The target was a phage protein from a Gammaproteobacteria bacterium, or possibly one domain of it: MKYTFKAIKYSRNVNLFENSYSDHEAAMQAAFAYVDLYVDNNKAIEELVKTAIKGGTDTSLSFTHDDTTFIIEPENNLQ

The starting binder was a nanobody, numbered here sequentially along its chain: EVQLVESGGGVVQPGGSLRLSCVASRITYIIGAMAWYRQTPGNQRDWLATISRRGLTMYADSVKGRFTVSRDNAKNTVYLQMNSLRPEDTALYYCRDPLNQYWGQGTLVTVSS

Backbone model:
């Protein structure tokens, strides 16, 4: 099942980043790398890690830092 | 085009240690977060460890306490230190840039007596 990682700035109605990944773990790694690279804030990285640990095997997650929302969700693929 | 290059694989006895390295082929490519995976024939690649640009680390349960990921930003290099190796650690080891989805070609680790 493929997963999408998005970074969305709702105040400006723009997708800052979006890509498709082969599984949940790959999407989580991409989100981690994006937040680490583009959001220079240790608290945002810590919040992503806490969300990942809390979610465990959860197939979807989202969190918001400043006015940017980070979303990992399964793609609606016909099976 | 960016190529990731793994090195440091080889043959080692059980209980032994190896250190793998991952570098980018282009000097202008600055390594961000990097992940290590391994793959055995007929199986999916298994995630092992990730290190952020700032040095925050995560590990799969199967390797916690035995493997350590680290980085040297001056050399634009990420490392995987593997200790207490077991025959089941025999695999092709890859580094990956998870954001840009680059893979290396892999370096073979064989653990046998």
């Amino acid at each position: 099942m493929k997963y999408t990682f998005k970074a969305i700035k709702y105040s400006r109605n723009v997708n800052l980043f979006e890509n498709s990944y082969s599984d949940h773990e790959a999407a989580m790694q991409a989100a981690f790398a994006y937040v680490d690279l583009y959001v220079d804030n240790n608290k945002a990285i810590e919040e992503l890690v806490k969300t990942a640990i809390k979610g465990g095997t959860d197939t979807s997650l989202s969190f918001t830092h400043d006015d940017t929302t980070f979303i990992i969700e399964p793609e609606n693929n016909l099976q | 085009e960016v190529q990731l290059v793994e090195s440091g694989g080889g043959v080692v006895q059980p209980g032994g240690s190896l250190r793998l390295s991952c570098v980018a082929s282009r000097i202008t490519y600055i390594i961000g977060a990097m992940a290590w995976y391994r793959q055995t024939p007929g199986n999916q690649r298994d995630w092992l460890a990730t290190i952020s640009r700032r040095g925050l680390t995560m590990y799969a349960d199967s390797v916690k306490g035995r493997f350590t990921v680290s980085r040297d930003n001056a050399k634009n290099t990420v490392y995987l230190q593997m200790n207490s190796l077991r025959p089941e650690d025999t695999a092709l080891y890859y580094c990956r840039d998870p954001l840009n989805q680059y893979w290396g070609q892999g370096t073979l680790v064989t653990v046998s007596s």

The site was a mostly helical face of the target. It ran from Glu25 and Gln29, past Phe32, to the acidic pair Asp36 and Asp40, with a largely hydrophobic patch around Phe17, Ala30 and Tyr34. The nanobody's framework met the Glu25 end, CDR2 covered Phe32 and the acidic pair, and CDR3 reached the patch. Every structure and outcome here was a prediction, and none was checked by experiment.

We began with L56R, which was probably a stronger binder than the starting design. In CDR2, Leu56 had rested against the target's Ile45. Arginine kept that contact and hydrogen-bonded to the target's Asn42, while binder Arg54 lost its own bond there. A long, positive side chain plausibly suited this acidic neighborhood, and the variant became the working design.

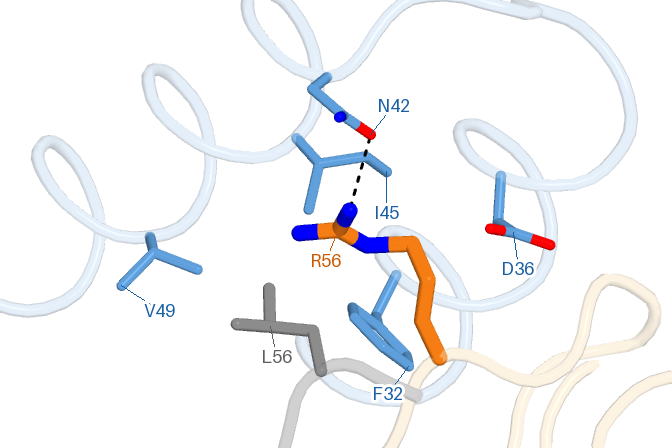
L56R near target Asp36, Asn42 and Ile45, with the old side chain gray, the new one orange and target residues blue. Here and below, any dashes link polar atoms that lie close in one sampled model; only those that persist from model to model count as bonds in the text.

For R56Y+P98F+L99A, the takeaway was that predicted binding deteriorated sharply. The variant could not be placed reliably on the target. It removed the new arginine, enlarged the CDR3 residue lying against target Gln29, and shortened the leucine touching target Phe17, Ala30 and Tyr34. Any of these could have been responsible.

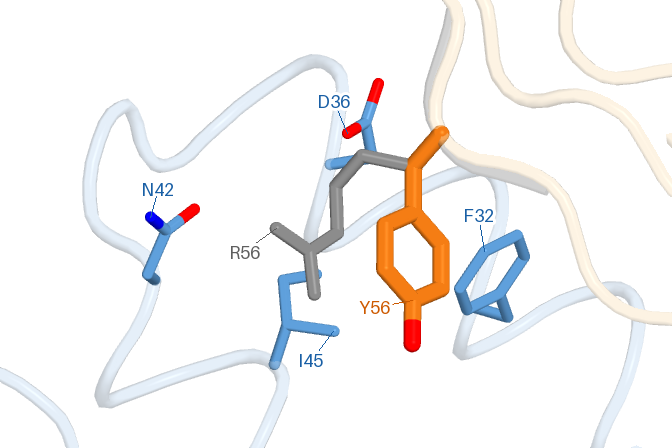
R56Y, laid onto the earlier pose, near target Phe32, Asp36, Asn42 and Ile45.

M58Y presumably made the binder far inferior to the working design. Met58, in CDR2, had leaned on the target's Phe32, and with tyrosine no trustworthy pose emerged. A flexible methionine may have fitted around that ring where a second rigid ring could not.

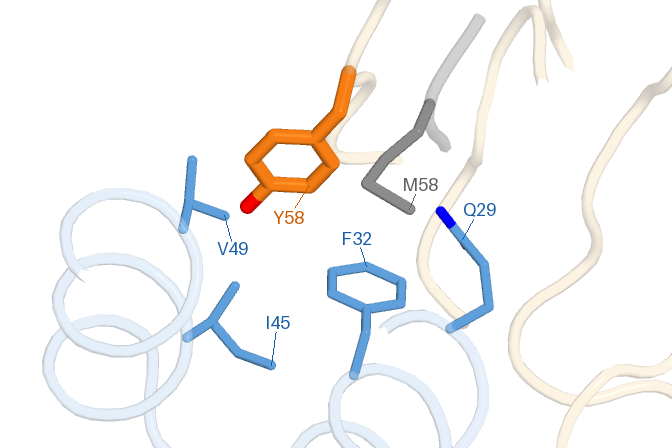
M58Y near target Gln29, Phe32 and Ile45.

R54E was predicted to underperform the working design. In CDR2, Arg54 had formed a salt bridge with the target's Asp40 and lain against its Asp36. Glutamate left the pose uncertain, probably because it brought negative charge to two carboxylates.

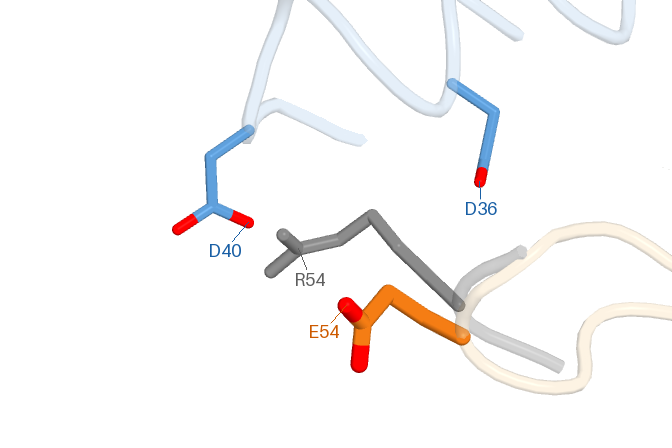
R54E, laid onto the earlier pose, near target Asp36 and Asp40.

Versus the working design, L99H was probably a much weaker binder. Leu99 had nestled among the target's Phe17, Ala30 and Tyr34, and histidine gave no dependable pose. Its polar ring was likely a poor partner for that greasy surface.

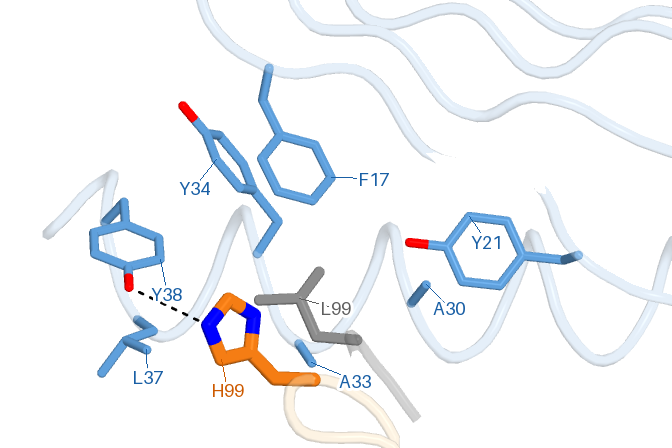
L99H near target Phe17, Tyr21, Ala30 and Tyr34.

With S52E, predicted binding fell steeply. Ser52, in CDR2, had touched the target's Phe32 and hydrogen-bonded to its Asp36. The model could not settle on a pose for glutamate, which may have been both too large for the space and repelled by the aspartate.

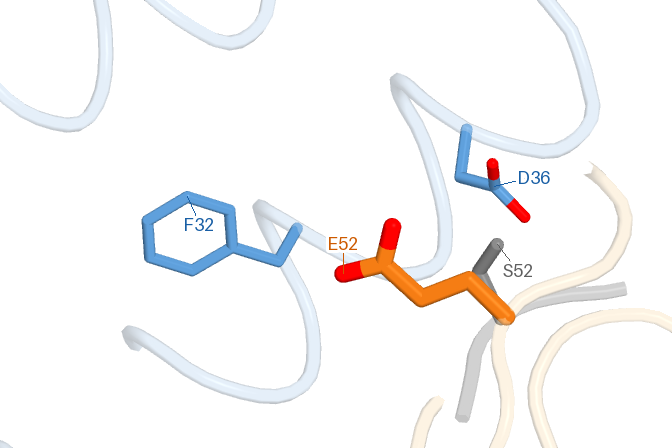
S52E near target Phe32 and Asp36.

S52G presumably made the binder superior to the working design. Glycine gave up the serine's hydrogen bond and only grazed target Phe32 and Asp36, and binder Leu99 lost a backbone bond to target Tyr21. However, binder Arg56 gained packing and hydrogen bonds with Asp36. Removing a side chain seemed to make room for a better-suited neighbor, so Gly52 was carried forward.

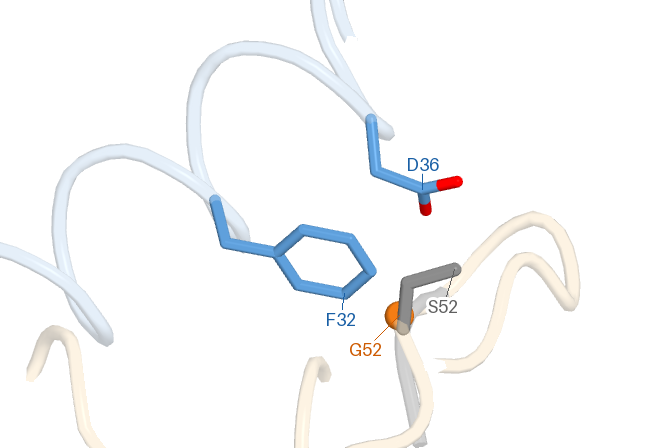
S52G near target Phe32 and Asp36.

Set against this new working design, R96L came out behind in the predictions. In CDR3, Arg96 had only brushed the target's Ala26, and leucine made no lasting contact. Elsewhere, binder Arg56 loosened its hold on target Asp36 and Asp40, though other hydrogen bonds appeared. Any effect was probably indirect.

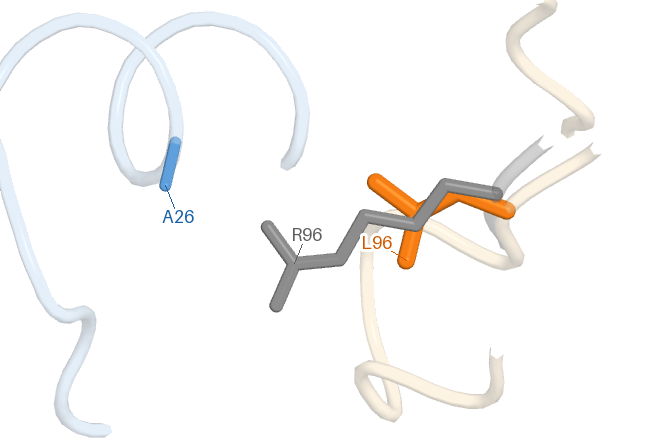
R96L near target Ala26.

T28D was probably about as good a binder as the working design. Neither threonine nor aspartate at this CDR1 position made persistent contact with the target, which likely explained why an added negative charge mattered so little. Thr28 stayed.

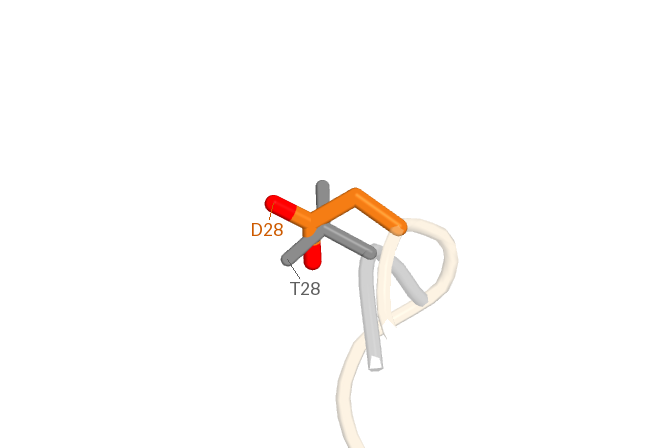
T28D, with no target residue close enough to be drawn.

The takeaway for R53E+P98L+L99V was a large drop in predicted binding. Binder Glu53 kept the arginine's contacts with target Asp36 and Leu37, and binder Leu98 still met target Gln29. Valine at 99, though, no longer held target Phe17, Ala30 or Ala33. The vacated patch and the extra negative charge were both plausible causes.

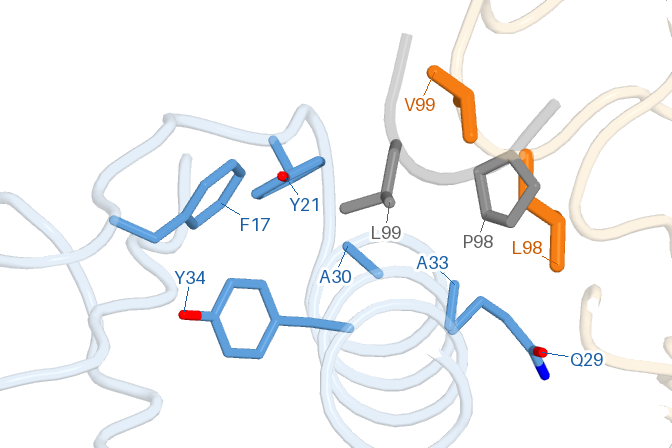
L99V+P98L near target Phe17, Gln29, Ala30 and Ala33.

A33H+T50N+L99A presumably left the binder inferior to the working design. The nanobody docked differently: its His33, in CDR1, hydrogen-bonded to target Tyr34, its Asn50 left target Gln29 and Phe32 for Phe17 and Leu37, and its Ala99 made only a backbone bond to target Arg12. The new contacts apparently failed to repay those lost, but no single mutation could be blamed.

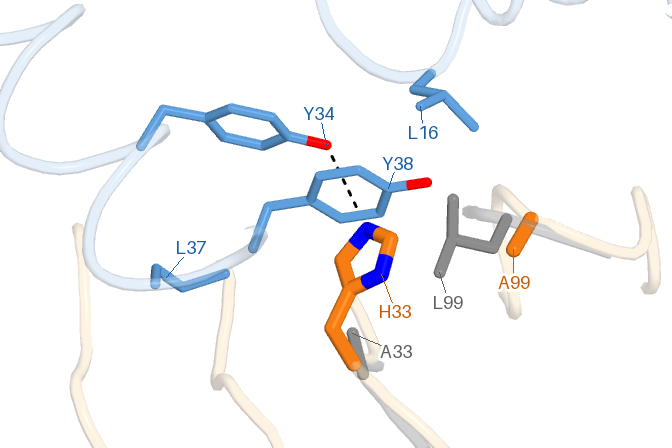
L99A+A33H near target Tyr34, Leu37 and Tyr38, with the old binder laid onto the new pose.

M34V+L99F+Q101M was predicted to outperform the working design. Phenylalanine at 99 kept the leucine's contacts with target Phe17, Ala30 and Ala33, added Tyr34, and made backbone bonds to target Asn19 and Tyr21. Methionine at 101 stayed against target Tyr21 and traded a hydrogen bond to the target's Ser20 backbone for contact with Ala26. Position 34, in CDR1, had no steady contact before or after. Fuller hydrophobic packing by CDR3 was a likely explanation, although no mutation was tested alone. All three joined the working design.

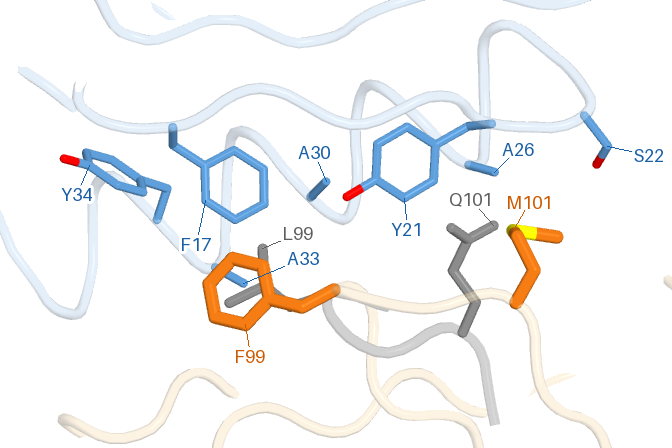
L99F+Q101M near target Phe17, Tyr21, Ala26, Ala30 and Tyr34.

T50Y probably gave a far weaker binder than that design. Thr50, in CDR2, had hydrogen-bonded to target Gln29 and touched Phe32. Tyrosine lost that bond while reaching target Ala33 and Asp36. Meanwhile, the bond from binder Tyr37 to target Glu25 disappeared, as did the contact between the two chains' Ala33 residues. The bulky ring may have wedged the surfaces apart.

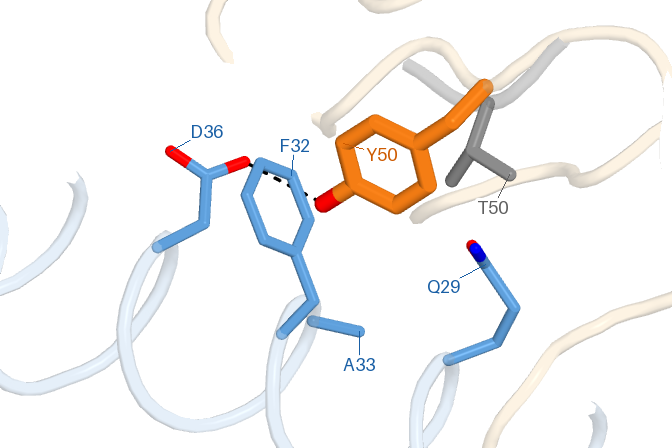
T50Y near target Gln29, Phe32, Ala33 and Asp36.

For A33V+R54D+R56Q, computed binding deteriorated severely. No convincing pose remained. Both binder arginines had formed salt bridges with target Asp40, and Arg56 another with Asp36. Replacing them with an acid and a neutral amide probably hurt, though valine may also have crowded the target's Ala33.

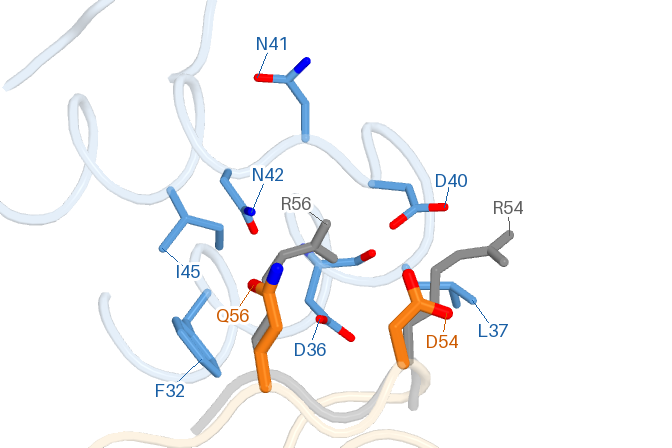
R56Q+R54D, laid onto the earlier pose, near target Asp36, Asp40 and Asn42.

R54N+G55R+R56Y presumably made the binder much poorer than the working design. Binder Asn54 still hydrogen-bonded to target Asp36, and binder Tyr56 touched target Phe32 and Ile45 and bonded to Asn42. But the salt bridges were gone, and the new Arg55, like the glycine before it, scarcely reached the target. This suggested that positive charge had to be well placed to help.

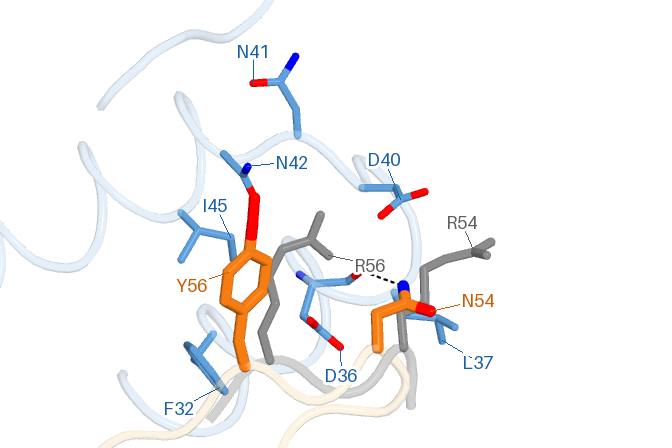
R56Y+R54N near target Phe32, Asp36, Asp40, Asn42 and Ile45.

R56E was expected to underperform the working design by a wide margin. Arg56 had engaged target Asp36, Asp40, Asn41, Asn42 and Ile45, whereas glutamate yielded no reliable pose. This single mutation isolated the position's importance, most likely by turning attraction to both aspartates into repulsion.

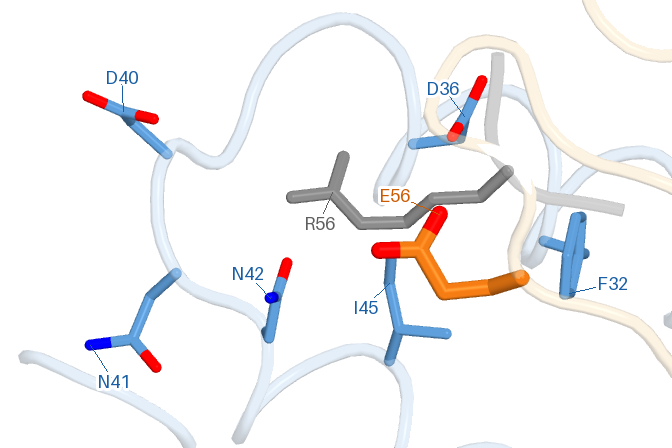
R56E near target Asp36, Asp40, Asn41, Asn42 and Ile45.

Versus the working design, R96F was probably the weaker binder. Arg96 had only skimmed target Ala26 and Gln29, and phenylalanine made no stable contact. Binder Phe99 gained target Tyr38, but binder Pro98 and Met101 lost target Ala33 and Ala26, respectively. Direct contacts explained little here; as with leucine, replacing the arginine may have unsettled CDR3.

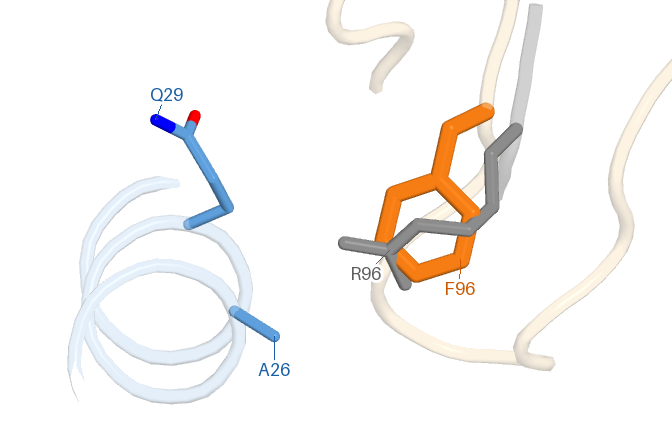
R96F near target Ala26 and Gln29.

The best design overall therefore carried M34V+S52G+L56R+L99F+Q101M. It had a confidently modelled interface and was predicted to bind far better than the start.

Its sequence was: EVQLVESGGGVVQPGGSLRLSCVASRITYIIGAVAWYRQTPGNQRDWLATIGRRGRTMYADSVKGRFTVSRDNAKNTVYLQMNSLRPEDTALYYCRDPFNMYWGQGTLVTVSS

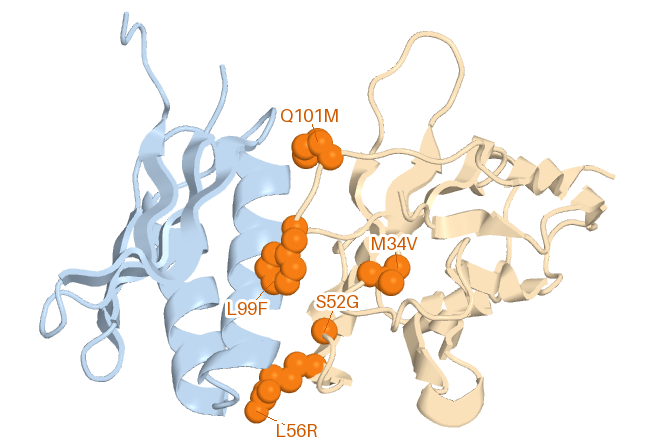
The final complex, with the target pale blue, the binder pale orange and side chains that differ from the start as orange spheres.

So what did this target want from a binder? The predictions favored two anchors. One was positive charge in CDR2, with arginines at 54 and 56 facing the target's Asp36 and Asp40, and glycine at 52 apparently leaving them room. The other was a large hydrophobic side chain at 99 against target Phe17, Ala30, Ala33 and Tyr34. The best design had phenylalanine there, with methionine at 101 beside target Tyr21 and Ala26.

Between the anchors, the models preferred a compact, polar Thr50 at target Gln29 and a flexible Met58 on target Phe32. The framework's Tyr37 and Trp47, never varied, covered target Glu25 and Gln29. The predictions argued against acids at binder positions 52, 54 and 56, tyrosine at 50 or 58, histidine at 99, and hydrophobic replacements for Arg96, despite its slight contact. Shrinking residue 99 also looked unfavorable, although that was only tried alongside other mutations.